Interviewer: The target is a protein-tyrosine-phosphatase from Pseudomonadota: MIMGTRSVKRILFVCMGNICRSPSAEGVFRHVLAASAPDLQIEIDSAGTHDYHVGAPPDRRSIEAARRRGIDLSALRARRVAAEDFDRYDLILAMDEENLQELRRRAPAIHHERIRLMMEYAPHASSRFVPDPYYGGAQGFEEVLDLLEEAAQGLLAELRTMR

The starting minibinder is: SREERRRRRFREMIGDILYAMRYFKTRQFKRLSPEERIRNYRRALEGLREGLEDEEFTEEEKEELRRYIREVEELLERFLREVLR

Where do they meet?

Designer: The structures and binding outcomes here are computed predictions, not measurements. The site is mostly target loops, carrying Met16, Gly17, His50, Tyr52, His53, Pro131, Asp132 and Tyr135, plus Glu98 on a helix. The binder's first helix makes most of the contacts.

Interviewer: How would you categorise the first step, p.Arg22Gln, p.Tyr23Ala and p.Thr26Tyr?

Designer: Strongly affinity-reducing, by prediction. In the parent sequence, Arg22 lies against target Met16, His50 and Tyr52, Tyr23 against target Asp132 and Tyr135, and loop residue Thr26 against target Glu98. The variant cannot be placed reliably, and the edits' effects cannot be separated.

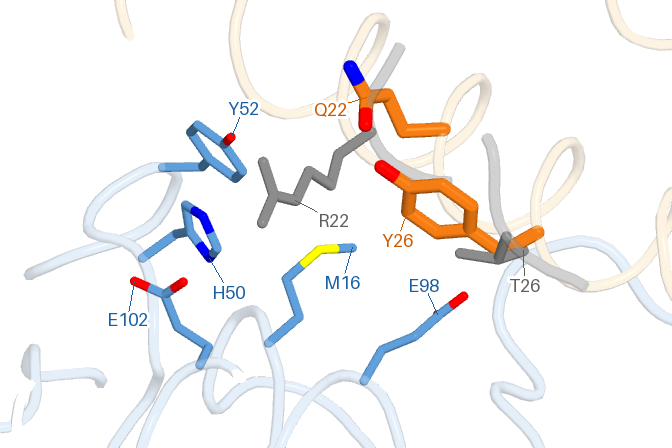
Edits p.Arg22Gln and p.Thr26Tyr are overlaid on the parent pose, old side chains gray and new orange, with target Met16, His50, Tyr52 and Glu98 in blue. In every panel, a dashed line is a polar contact in that particular model; the text follows the consensus of the predictions, so the two can differ.

Interviewer: Which way does binding move with p.Glu56Asp?

Designer: No real shift is predicted. Neither acid keeps steady contact with the target from this binder loop, and the parent sequence stays.

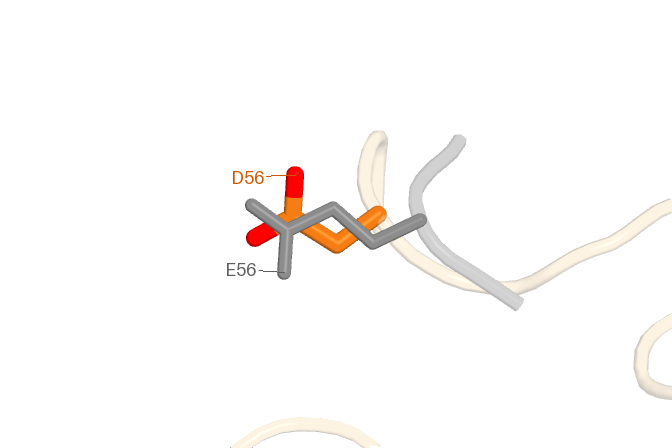
Edit p.Glu56Asp has no target residue close enough to draw.

Interviewer: Is binding worse or better with p.Leu18Glu, p.Tyr23Asn and p.Asn40Met?

Designer: Far worse, as modelled, with no dependable binding position. Besides Tyr23, this step replaces binder Leu18, which touches target Tyr52, and third-helix Asn40, which touches target Tyr135. Lost hydrophobic packing may contribute.

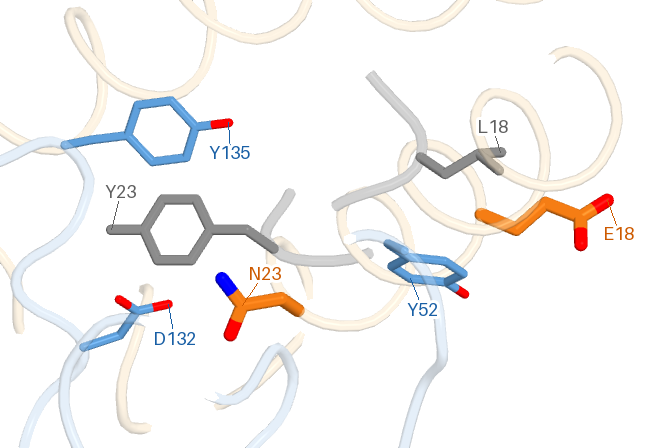
Edits p.Tyr23Asn and p.Leu18Glu appear with target Tyr52, Asp132 and Tyr135.

Interviewer: Would p.Gln28Met make binding stronger?

Designer: No, it is expected to weaken greatly, leaving the docking uncertain. In the binder's second helix, Gln28 rests on target Pro131 and Asp132 and hydrogen-bonds to the latter's backbone. Methionine has similar length but no amide, so that bond probably matters.

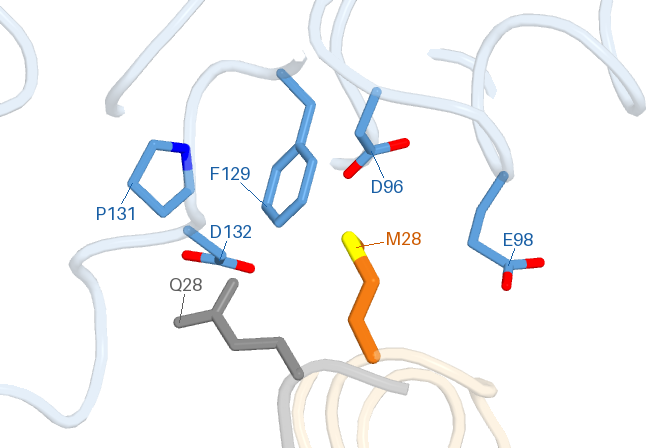
Edit p.Gln28Met appears with target Phe129, Pro131 and Asp132.

Interviewer: What do p.Leu32Ala, p.Asn40Gln and p.Leu84Phe do to the strength of the complex?

Designer: They strengthen it in the prediction, and all enter the parent sequence. Binder Gln40 meets target Tyr135, as the shorter asparagine does, while positions 32 and 84 have no lasting target contact before or after. The contacts don't reveal which edit helps.

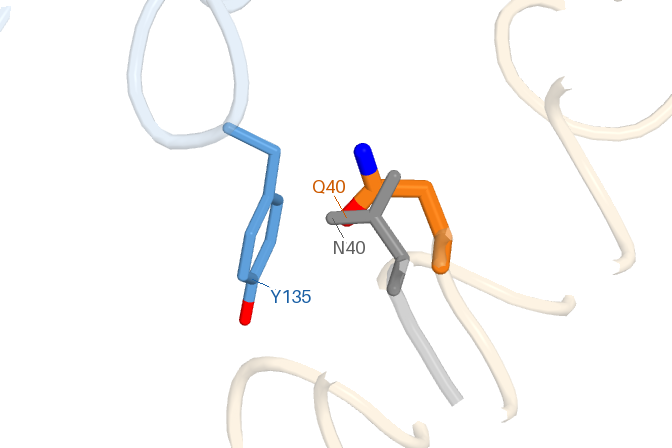
Edit p.Asn40Gln appears with target Tyr135.

Interviewer: How would you categorise p.Arg22Gln alone?

Designer: As predicted to enhance affinity, so it is carried forward. Glutamine keeps arginine's contacts with target Met16, His50 and Tyr52, a largely uncharged patch that may prefer a neutral neighbour. Elsewhere, binder Ala20 replaces Tyr19 against target Tyr135, and binder Arg43 nears the like-charged target Arg61. The first step's loss thus probably involves its other edits.

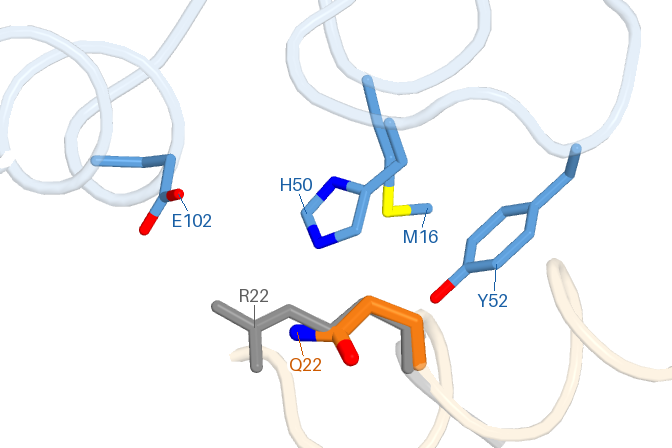
Edit p.Arg22Gln appears with target Met16, His50 and Tyr52.

Interviewer: In which direction does p.Leu18Gly take binding?

Designer: Neither, by prediction, and leucine stays. Glycine only grazes target Tyr52, suggesting that leucine's packing there is dispensable, though a new backbone hydrogen bond between binder Ala20 and target Tyr135 may compensate.

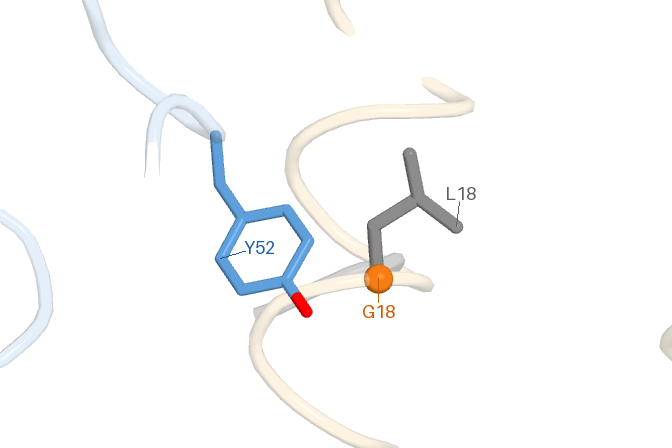
Edit p.Leu18Gly appears with target Tyr52.

Interviewer: Is binding worse or better with p.Arg27Asp?

Designer: Worse, as computed. Binder Arg27, in the second helix, leans on target Glu98 and makes a backbone hydrogen bond to it. Aspartate keeps the bond but loses the packing and brings two negative charges together, which probably repel.

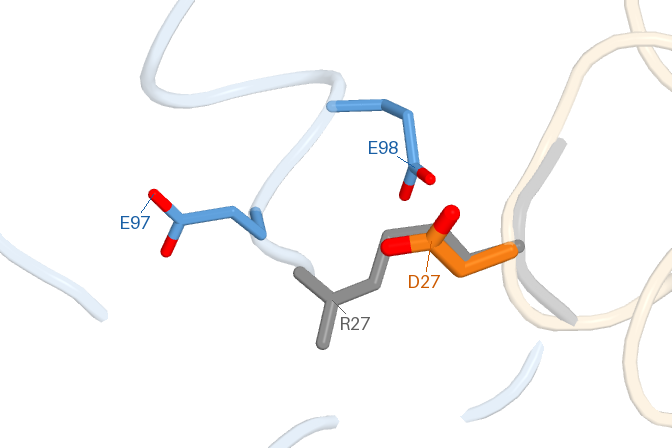
Edit p.Arg27Asp appears with target Glu97 and Glu98.

Interviewer: If the binder carried p.Asp16Ile, would it bind more strongly?

Designer: No, predicted binding weakens. Binder Asp16, in the first helix, hydrogen-bonds to target His53 and Tyr134. Isoleucine's side chain can form neither bond and merely brushes target Tyr135, which likely explains the loss.

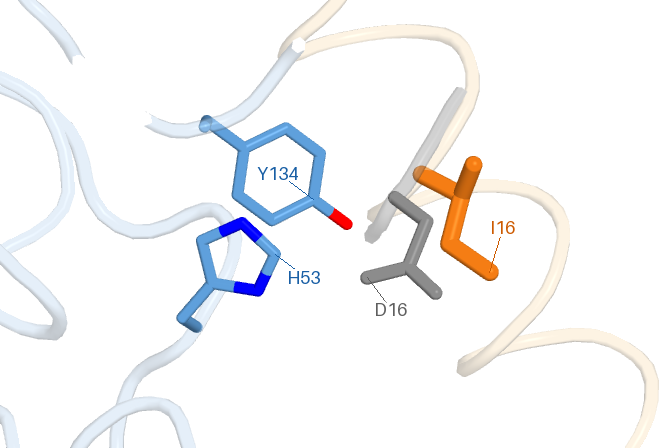
Edit p.Asp16Ile appears with target His53 and Tyr134.

Interviewer: What does p.Tyr19Phe do to the complex?

Designer: It greatly weakens the modelled complex. Binder Tyr19 nestles among target Met16, Gly17, Tyr52, His53 and Tyr134 and hydrogen-bonds to target Asp132. Phenylalanine keeps that packing but loses the bond, and binder Tyr23 also parts from Asp132. Only a hydroxyl is removed, so it appears to anchor this region.

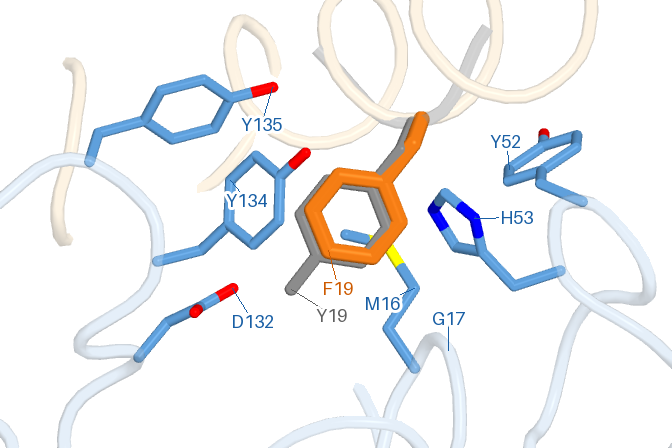
Edit p.Tyr19Phe appears with target Met16, Tyr52, His53, Asp132 and Tyr134.

Interviewer: Which category fits p.Asp16Asn, p.Leu18Pro and p.Tyr19Phe together?

Designer: Sharply affinity-reducing, by prediction, with no trustworthy placement. The hydroxyl that reaches target Asp132 is missing again, binder position 16 loses its charge, and proline may distort the first helix.

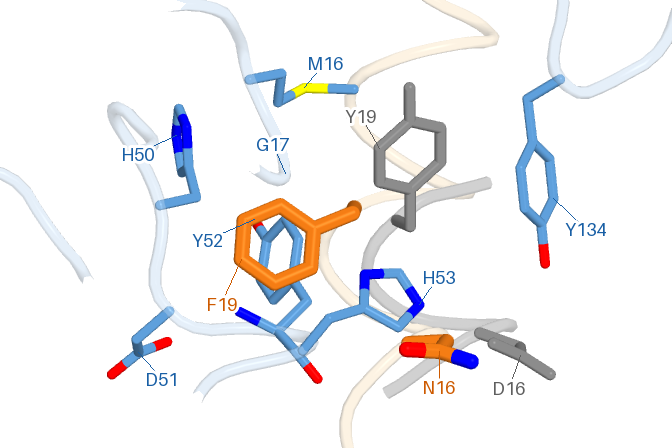
Edits p.Tyr19Phe and p.Asp16Asn are overlaid on the parent pose with target Met16, Tyr52, His53 and Tyr134.

Interviewer: Which way does binding go with p.Asp16Asn, p.Leu18Pro and p.Arg42Leu?

Designer: Steeply downward in the model, with no clear pose despite keeping binder Tyr19. Binder Arg42 has no steady target contact to lose. Proline, lacking the backbone hydrogen a helix needs, is a plausible cause, but this step doesn't isolate it.

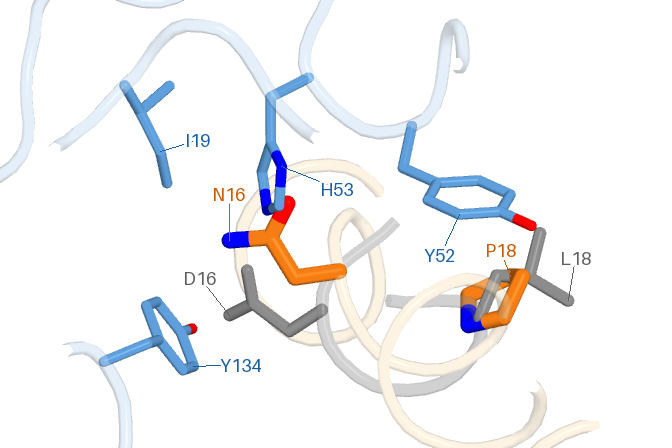
Edits p.Asp16Asn and p.Leu18Pro are overlaid on the parent pose with target Tyr52, His53 and Tyr134.

Interviewer: Is binding worse or better with p.Gln28Ile?

Designer: Far worse, by prediction, and the binder finds no settled position. Like methionine, isoleucine cannot replace glutamine's hydrogen bond to the backbone of target Asp132. Hydrophobic bulk beside target Pro131 seems not to be enough.

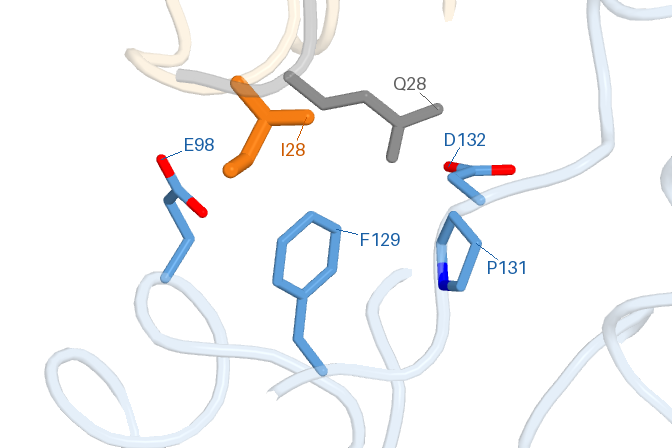
Edit p.Gln28Ile is overlaid on the parent pose with target Glu98, Phe129, Pro131 and Asp132.

Interviewer: Would p.Leu18Pro, p.Gln22Lys and p.Lys30Arg strengthen binding?

Designer: No, predicted binding is far weaker, and the docking unresolved. Binder Lys30 makes no regular target contact, so suspicion falls on the proline and the added charge, both at positions facing target Tyr52.

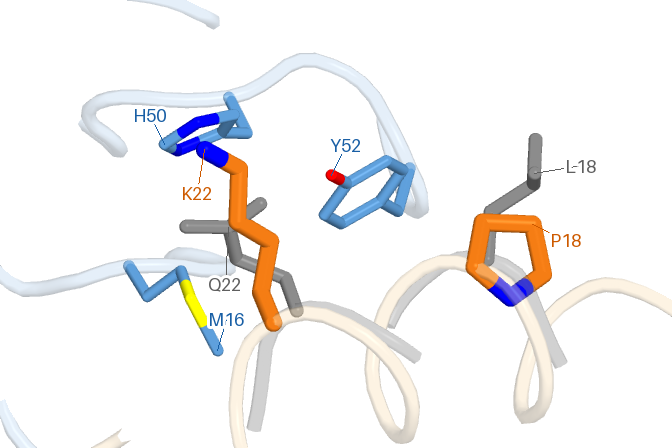
Edits p.Gln22Lys and p.Leu18Pro appear with target Met16, His50 and Tyr52.

Interviewer: What does p.Gln22Lys alone do to the strength of the complex?

Designer: It is expected to weaken it greatly. Lysine still touches target Met16 and Tyr52 but loses His50, and binder Arg27 no longer rests against target Glu98. Both lysine and arginine fare worse than glutamine here, which suggests that positive charge suits this patch poorly.

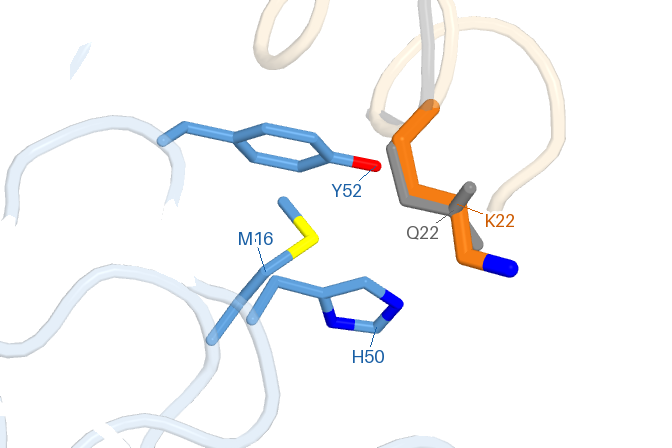
Edit p.Gln22Lys appears with target Met16, His50 and Tyr52.

Interviewer: How would you categorise p.Arg66Leu?

Designer: Affinity-enhancing, as computed, so it joins the parent sequence. Neither residue keeps contact with the target from the binder's fourth helix. Binder Tyr19 trades target Gly17 for Tyr135, and binder Asp16 loses its bond to target Tyr134. These shifts don't explain the gain, which may come indirectly through the binder's fold.

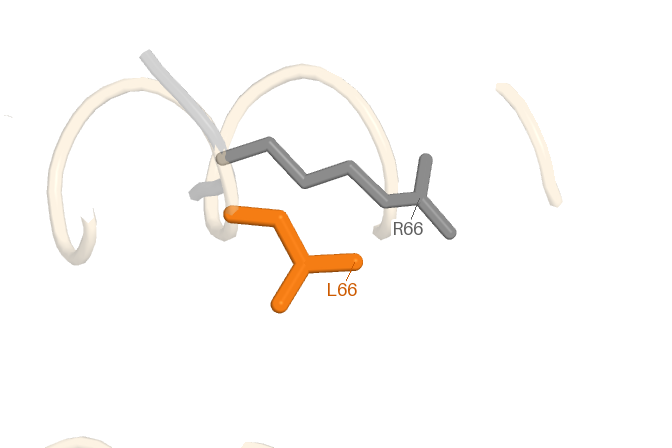
Edit p.Arg66Leu appears with no target residue near enough to show.

Interviewer: In which direction does p.Tyr19Arg move binding?

Designer: Far downward, by prediction, with no reliable fit. The tyrosine sits among target Met16, Tyr52, His53, Tyr134 and Tyr135 while bonding to target Asp132. Arginine could in principle pair with that acid, but its flexible, charged chain probably cannot fill the ring's place.

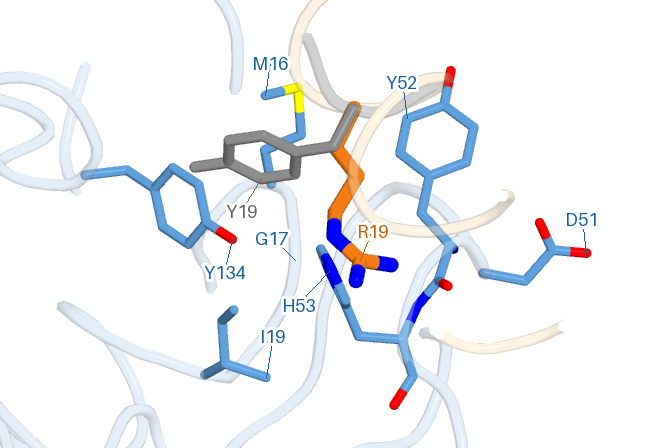
Edit p.Tyr19Arg is overlaid on the parent pose with target Met16, Gly17, Tyr52, His53 and Tyr134.

Interviewer: Which design comes out best overall?

Designer: The one carrying p.Arg22Gln, p.Leu32Ala, p.Asn40Gln, p.Arg66Leu and p.Leu84Phe. It is predicted to bind far better than the start, with a confidently modelled interface. Its sequence is: SREERRRRRFREMIGDILYAMQYFKTRQFKRASPEERIRQYRRALEGLREGLEDEEFTEEEKEELLRYIREVEELLERFLREVFR

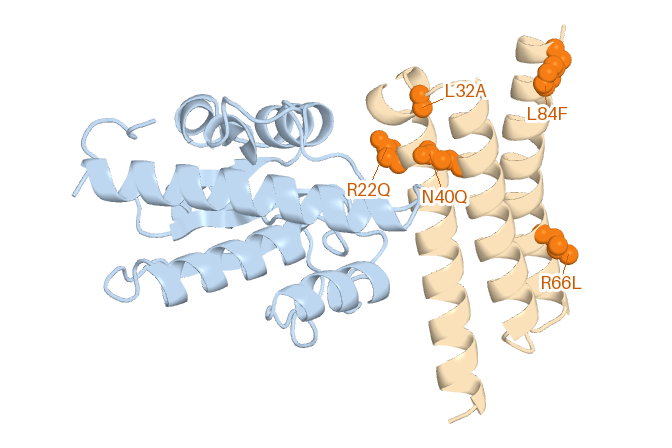
The final complex shows the target in pale blue and the binder in pale orange, with side chains that differ from the start as orange spheres.

Interviewer: What does this target want from a binder?

Designer: The predictions favor two anchors on the binder: Tyr19, with its ring in the target's loops and its hydroxyl on target Asp132, and Gln28, with its amide on the backbone of that same residue. They also favor a hydrogen-bonding Asp16 facing target His53, a neutral Gln22 against target Met16 and Tyr52, and Arg27 beside target Glu98. Binder Ala20, Tyr23, Gln40, Arg43 and Ala44 surround target Tyr135, though no step tests any of them alone. Away from the interface, leucine is preferred to arginine at binder position 66.

On the binder, the predictions argue against losing the ring or hydroxyl at 19, hydrophobic replacements at 16 or 28, positive charge at 22 and negative charge at 27. Position 18 tolerates glycine, but proline there is probably best avoided, although it only appears alongside other edits.